Fitting a Minibinder to a Polymerase Beta Nucleotidyltransferase Domain

An exposed strand edge poses a mixed chemical problem. Its backbone offers hydrogen bonds, but the side chains around it may be oily in one place and charged in the next, and a partner has to suit them all at once. Such a site, flanked by helices and loops, was presented to a 78-residue minibinder by a polymerase beta nucleotidyltransferase domain-containing protein from the PVC group. All structures and binding outcomes described here were computed, and none was measured in an experiment.

Target sequence: MKDIIEKIKTAICDLEKTNGNILVFALFLREGLFDKWDIIVAASWLDSKKMDDYKIISSEIQKVLNDSEFLQFSRIVILDQDDPVVSFLQNLKTIKNGSYQEFSGEVLSNQFGFTIKRAYLLRSQKIDKTSSN

Starting binder: PKRKFMLFLGGVPVQFKGADDDELAERLLEKAIGKSKEELEKKAKERQEEYERLVKEGKADDEDKLAEEMIQKLIDSL

Computed backbone of the complex, before any changes:
């Protein structure tokens, strides 16, 4: 998992260079039959309702992972900025650079409404407001 | 609250517009266990093409419901 995280950090940096800052990027291991990771991402340039936005994320992850590494993931979840999960993660820990933080699932499970066994938080930041009325 | 997502079935991306049912998604993931990548790609492509055809032909009164039907058909074929 540690090697996969380093590769995903590269994808995150490339996404930010191309598109803009990422507010939240996390990997959640849900309790269940699959032992697979969910990719959790939020940014001002992502819309949970646009199929092409999921392809942007998927394409960058697949560029950095080989096939066997990619098999460890089951889905991409784009969170809209007003999702309470976004603010929760931003307040839990700020991560703006190449670091990451592991959390036990107990910290997160109550917030998400399902059981999370383990999580890695790879990006967590608030973006400065822009005046754009 | 239901959240939208893209699934990967053995590394094969699967997304229909309006797919946001966690229980249905978990059933699909469960059925995909042990299937070859080639089988998953073929069957996912067939369902995606059917979905797109039905939307284009104007037969999708509710695209979210049609997406759920396509996922159910994919489950049944696995």
């Amino acid at each position: 998992m540690k090697d996969i995280i380093e590769k995903i950090k590269t994808a995150i940096c490339d996404l930010e260079k191309t598109n803009g800052n990422i507010l939240v990027f996390a990997l959640f291991l849900r309790e269940g039959l699959f032992d697979k990771w969910d990719i959790i991402v939020a940014a001002s340039w992502l819309d949970s309702k646009k199929m092409d936005d999921y392809k942007i994320i998927s394409s960058e992850i697949q560029k950095v992972l080989n096939d066997s590494e990619f098999l460890q993931f089951s889905r991409i979840v784009i969170l809209d900025q007003d999702d309470p999960v976004v603010s929760f993660l931003q307040n839990l820990k700020t991560i703006k650079n190449g670091s990451y933080q592991e959390f036990s699932g107990e910290v997160l499970s109550n917030q998400f409404g399902f059981t999370i066994k383990r999580a890695y938080l790879l990006r967590s930041q608030k973006i400065d407001k822009t005046s754009s009325n | 609250p239901k959240r939208k997502f893209m699934l990967f079935l053995g590394g094969v991306p699967v997304q229909f517009k309006g797919a946001d049912d966690d229980e249905l998604a978990e059933r699909l993931l469960e059925k995909a266990i042990g299937k070859s990548k080639e089988e998953l790609e073929k069957k996912a492509k067939e369902r995606q093409e059917e979905y797109e055809r039905l939307v284009k032909e104007g037969k999708a009164d509710d695209e979210d419901k049609l997406a759920e039907e396509m996922i159910q058909k994919l489950i049944d074929s696995l």

In the starting model, the backbones of binder M6 and F8 hydrogen-bonded to target I76 and S74. Binder R3 and D22 formed salt bridges with target D83 and R75, and the binder's first helix rested against target F34. This design served as the initial running best, and each trial mutated the running best of the moment.

The first trial made R3->E in the loop before the binder's first strand. Versus the running best, this variant was predicted to be the weaker binder. The arginine had paired with target D83, whereas the mutant could not be placed on the target with confidence. Reversing the charge probably turned an attraction into a repulsion between carboxylates.

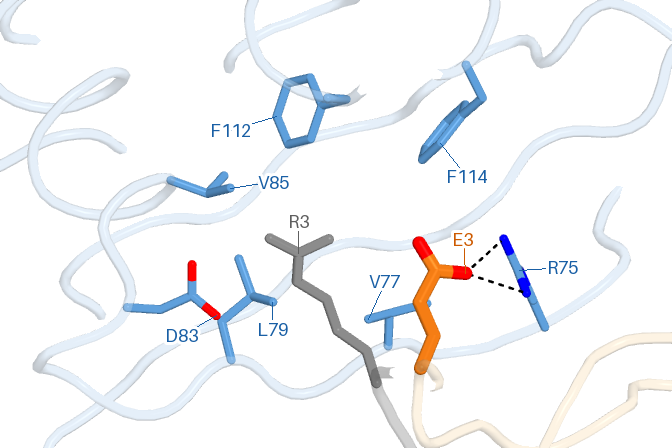
The R3->E mutation near target R75, V77, L79 and D83, with the old side chain in gray, the new one in orange and target residues in blue. Dashes in these pictures mark polar contacts in a single prediction; the discussion ignores those that don't recur across predictions.

The second trial combined R3->N, F5->E, K17->R and L29->E. As a variant of the running best, this was a weaker predicted binder. Besides the arginine's salt bridge, it gave up two hydrophobic side chains: strand residue F5 had lain against target R75 and V77, and helix residue L29 against target F34 and S74. Binder K17 had made no consistent contact. No reliable complex emerged, and the loss could not be assigned to one mutation.

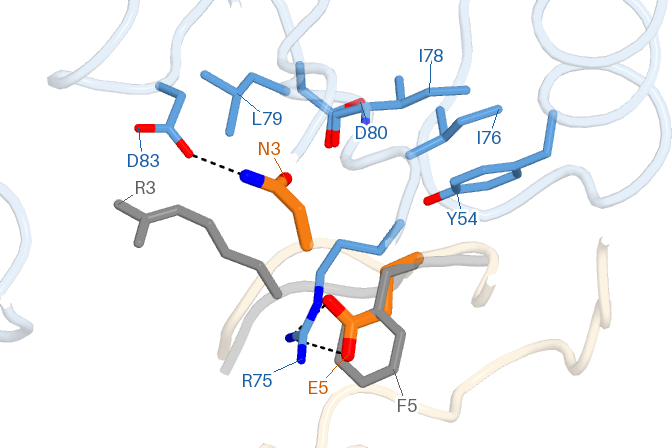
The R3->N and F5->E mutations with target Y54, R75, I76, L79 and D83.

The third trial joined R3->Q to E26->K, L29->E and E30->A in the first helix. For this binder, the set was expected to hinder binding. All three helix residues had touched target F34, and the mutant's position on the target was uncertain. Glutamate is a poor substitute for leucine beside an aromatic ring, and glutamine cannot form a salt bridge with target D83, so several causes were plausible.

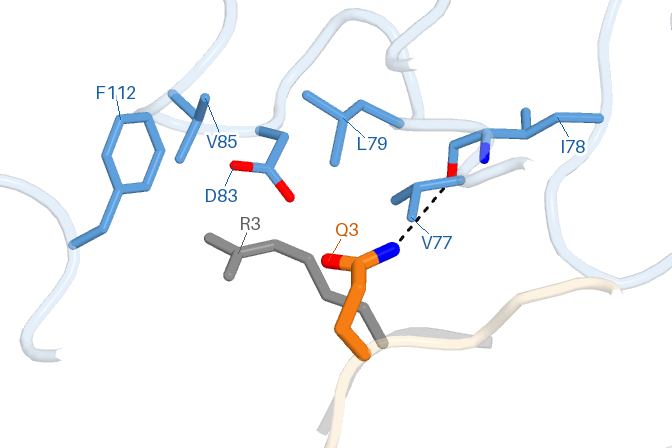
The R3->Q mutation with target V77, L79, D83 and V85.

The fourth trial introduced M6->F, D22->N and E30->D. What these mutations did was reduce predicted binding. Binder M6 had rested on target Y54, D22 had paired with target R75, and E30 had reached target F34. A rigid ring, a neutralized charge and a shortened side chain might each have interfered, but there was no dependable model to distinguish them.

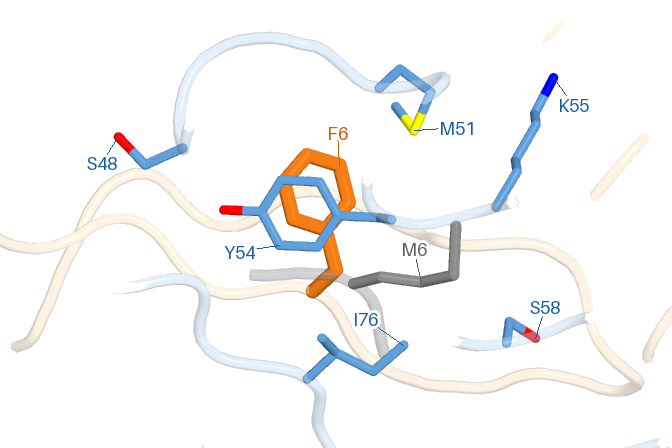
The M6->F mutation with target M51, Y54, K55, S58 and I76.

The fifth trial made L7->W in the binder's strand. For this mutation, computed binding was lower. Leucine had lain alongside target R75, and the tryptophan variant found no convincing placement. The indole may have been too bulky for a position between two residues that hydrogen-bonded to the target's backbone.

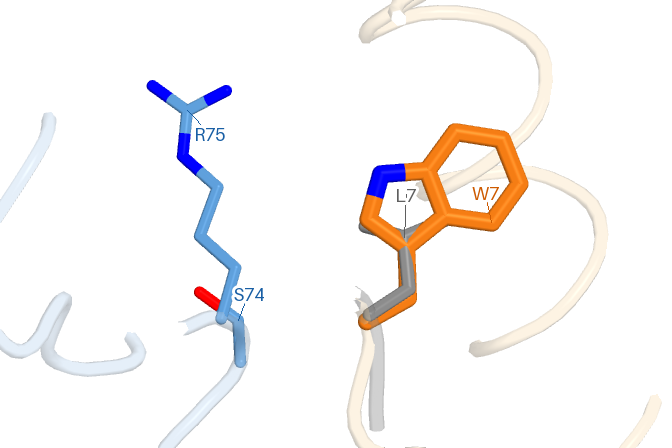
The L7->W mutation beside target S74 and R75.

The sixth trial made F8->I in the loop just after the strand. Versus the running best, this variant was predicted to be the stronger binder. Phenylalanine had touched target S58, F70, S74, R75 and I76. Isoleucine gave up S58 and R75, added F73, and kept the rest, including the backbone hydrogen bond to S74. Binder P13 also came against target F70. The compact, branched side chain apparently fitted this hydrophobic patch better than a flat ring, and the variant became the running best.

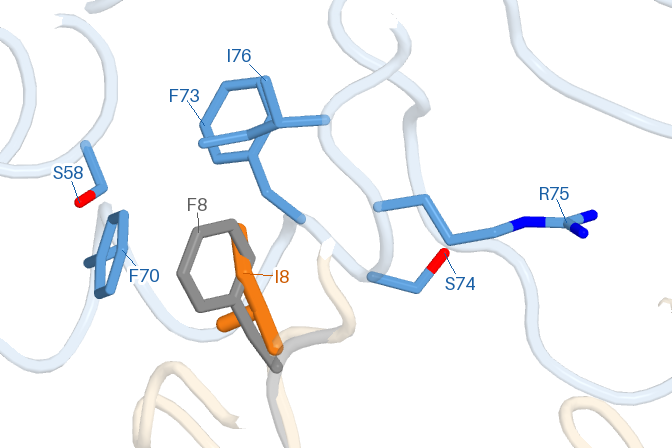
The F8->I mutation with target S58, F70, F73, S74 and I76.

The seventh trial combined R3->Q, K4->E, L7->V and I8->V. As a variant of the running best, this was a much weaker predicted binder, with no trustworthy bound arrangement. Binder K4 had touched target K49 and hydrogen-bonded through its backbone to target Y54. The valines shortened the side chains facing target R75 and the F70 patch, while the D83 salt bridge lost its positive partner. The damage may have been cumulative.

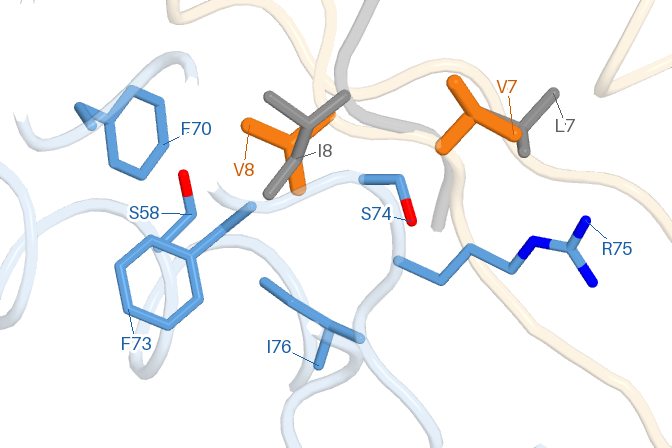
The I8->V and L7->V mutations with target F70, F73, S74, R75 and I76.

The eighth trial made R3->I, I8->V and D22->G. For this binder, the combination was expected to hinder binding severely. It removed the binder's partners for target D83 and R75 and trimmed the side chain on the hydrophobic patch. Glycine also tends to destabilize a helix. The complex could not be modelled reliably, and the cost of valine alone remained unknown.

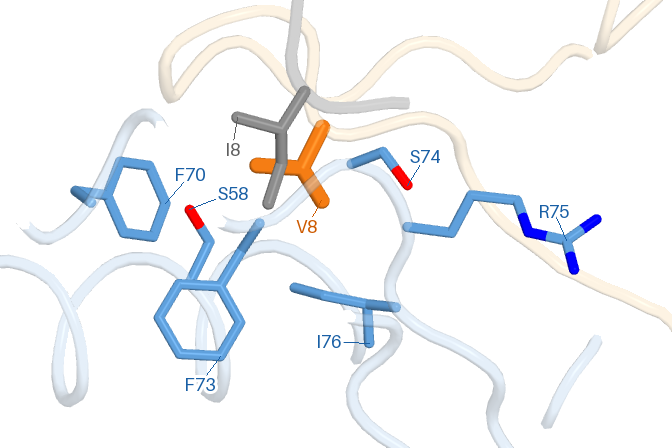
The I8->V mutation with target F70, F73, S74 and I76.

The ninth trial introduced K4->R, F5->S, K17->P and D20->Y. What these mutations did was boost predicted binding greatly, and all were carried forward. Binder K17 had only grazed target M51, but proline settled against both M51 and Y54, a nonpolar surface suited to its ring. Binder Y51 and E52 also reached target M51, and binder I8 gained contact with target R75.

The other changes were harder to read. Serine kept the contacts of F5 with target R75 and V77, and Y20 merely brushed R75. Binder R4 added contact with target S48, but lost the backbone hydrogen bond to Y54 and held its charge near the like charge of K49. Better packing around target M51 was a reasonable explanation, although no mutation was tested alone.

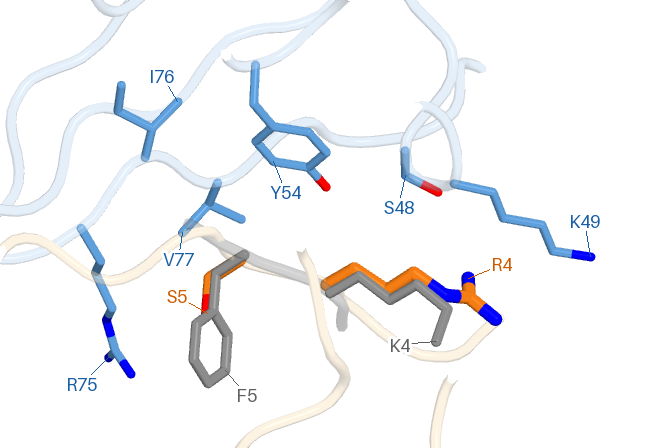
The K4->R and F5->S mutations with target S48, K49, Y54, R75 and V77.

The tenth trial combined R3->H, L7->Q, Y20->E and Y51->A. For this set, computed binding was far lower, and the binder's placement was unresolved. Binder R3 had been lying against target L79 while pairing with D83, a double role that the shorter, mostly neutral histidine was unlikely to fill. Alanine removed the ring that had met target M51, and both L7 and Y20 had been beside target R75. Any of these changes could have contributed.

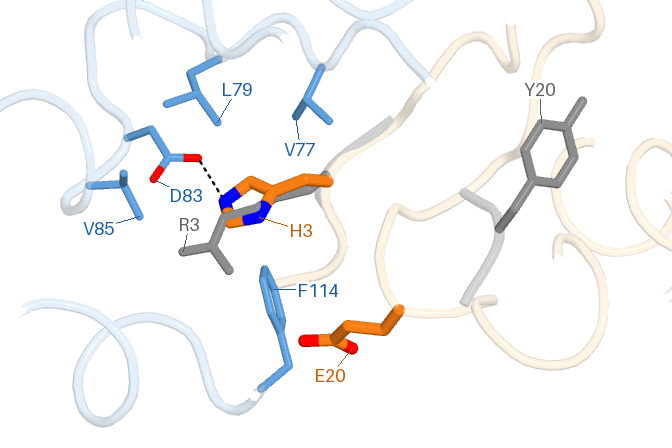
The R3->H and Y20->E mutations, with target V77, L79, D83 and V85.

The eleventh trial made L7->P. Versus the running best, this variant was predicted to be the weaker binder. Where leucine had packed against target R75, proline made only glancing contact with S74 and R75. Proline lacks an amide hydrogen and restricts the backbone, so it probably suited the strand poorly. Together with the tryptophan result, this suggested that position 7 was sensitive to shape.

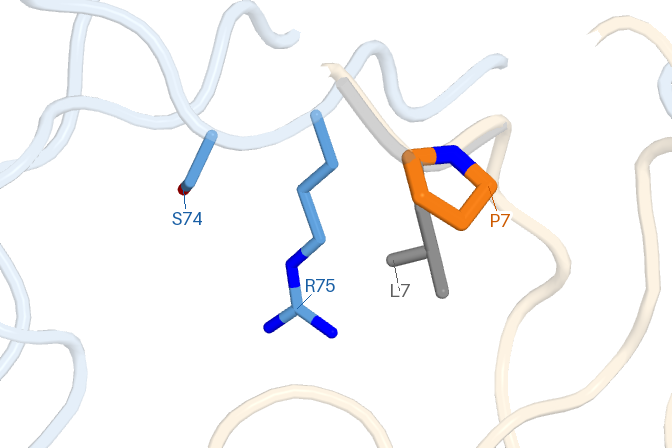
The L7->P mutation beside target S74 and R75.

The twelfth trial made R4->K, M6->I, I8->F and P13->V. As a variant of the running best, this was a far weaker predicted binder. Yet I6, F8 and V13 touched the same target residues as their predecessors, and K4 regained the backbone hydrogen bond to target Y54. Binder L29 lost contact with target S74, but the contacts hardly explained so large a drop. The return to phenylalanine was one suspect, given the sixth trial.

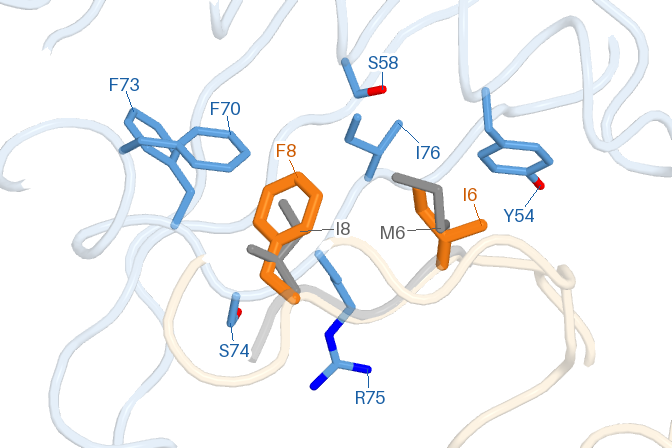
The I8->F and M6->I mutations with target Y54, F70, F73, S74 and I76.

The thirteenth trial introduced M6->D, Q15->W and K37->N. For this binder, the changes were expected to hinder binding greatly, and they yielded no credible complex. Methionine had packed against target Y54 and I76, an unwelcoming setting for a carboxylate. Binder Q15, which had touched target K55, became much bulkier, and K37 in the second helix lost the charge that had paired with target D67.

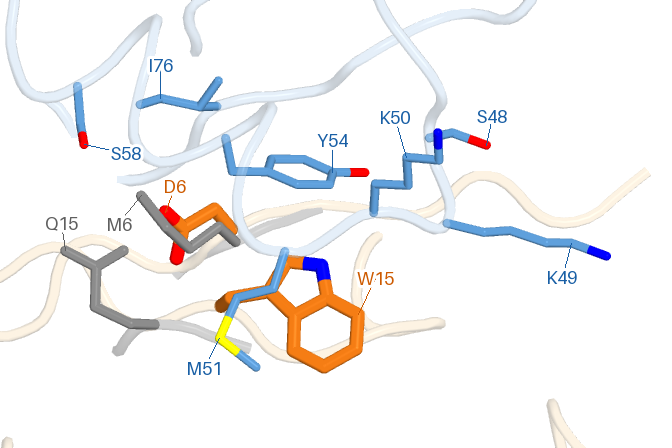
The M6->D and Q15->W mutations with target K49, M51, Y54, S58 and I76.

The fourteenth trial combined P13->V, A25->E and Q48->E. What these mutations did was boost predicted binding, and the variant became the running best. In the first helix, A25 had scarcely reached target L33 and R75, whereas glutamate formed salt bridges with target R30 and R75, despite lying near the like charge of D38. Binder V13 kept the contact with target F70, and position 48 had no steady partner before or after. Binder M6 gained target M51, while binder L7 and E52 lost their contacts with target R75 and M51, respectively. The new salt bridges were the likeliest source of the gain, though their effect was not isolated.

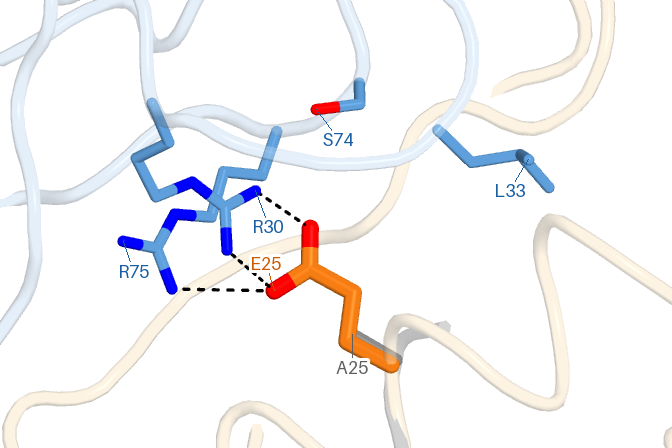
The A25->E mutation with target R30, L33, S74 and R75.

The fifteenth trial made R3->K, Q15->S, P17->N and E26->W. For this set, computed binding was much lower. Lysine kept the salt bridge to target D83, and tryptophan spread over target G32, L33 and F34. However, S15 barely reached target K55, and N17 traded contact with target M51 for a hydrogen bond to the backbone of S48. Binder Y51 also left target M51, and binder S5 left target V77. Loosening around M51 may have outweighed the added aromatic contact.

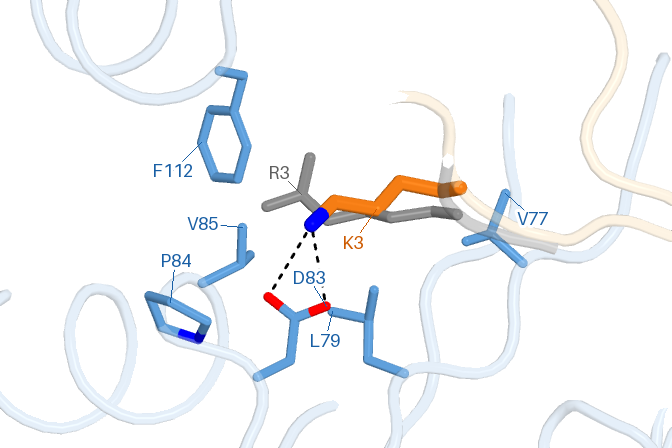
The R3->K mutation with target V77, L79, D83 and P84.

The sixteenth trial combined R3->N, S5->Y and I8->N. Versus the running best, this variant was predicted to be by far the weaker binder, and it sat differently on the target. Binder N3 lost the salt bridge to target D83, while Y5 touched target R75 and V77 as serine had. Binder N8 hydrogen-bonded to the backbones of target F70 and F73 but no longer packed against F73, R75 or I76, and binder V13 left F70. New polar contacts, including a salt bridge from binder E48 to target K55, apparently did not repay these losses.

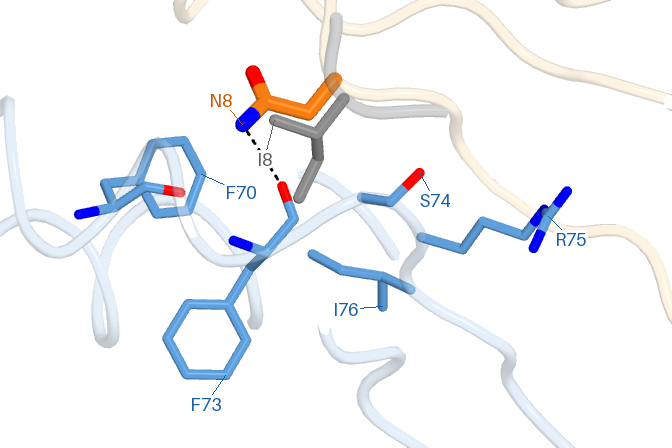
The I8->N mutation with target F70, F73, S74, R75 and I76.

The best design overall came from the fourteenth trial and carried K4->R, F5->S, F8->I, P13->V, K17->P, D20->Y, A25->E and Q48->E. Its interface was modelled with confidence, and its predicted binding was far stronger than that of the starting design.

Final binder: PKRRSMLILGGVVVQFPGAYDDELEERLLEKAIGKSKEELEKKAKEREEEYERLVKEGKADDEDKLAEEMIQKLIDSL

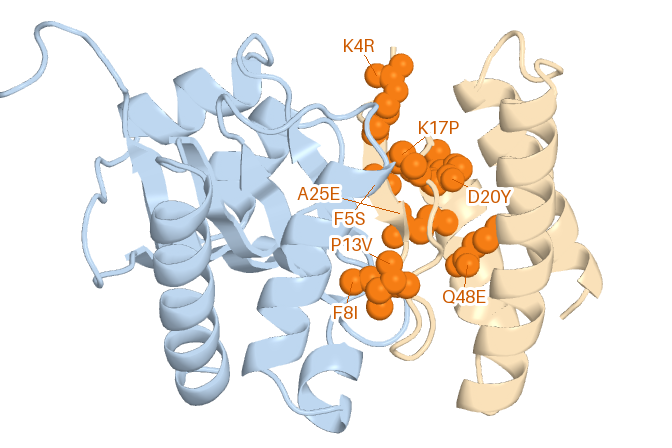
The whole final complex, with the target in pale blue, the binder in pale orange and side chains that differ from the start as orange spheres.

For this target, the predictions favored a binder whose positions 6 and 8 hydrogen-bonded to the backbones of target I76 and S74, with leucine between them and isoleucine at position 8 on the F70, F73 and I76 patch. They favored arginine at position 3 against target L79 and D83. With less certainty, because the mutations came in groups, they favored binder M6, P17 and Y51 as nonpolar cover around target M51 and Y54, acidic residues at 22 and 25 facing target R30 and R75, and lysine at 37 facing target D67. The clearest choices to avoid were glutamate at position 3, tryptophan or proline at 7, and phenylalanine in place of isoleucine at 8. Charged or polar replacements at 6, 8 and 29 appeared only in combinations with weaker predicted binding, so the models favored keeping those positions hydrophobic.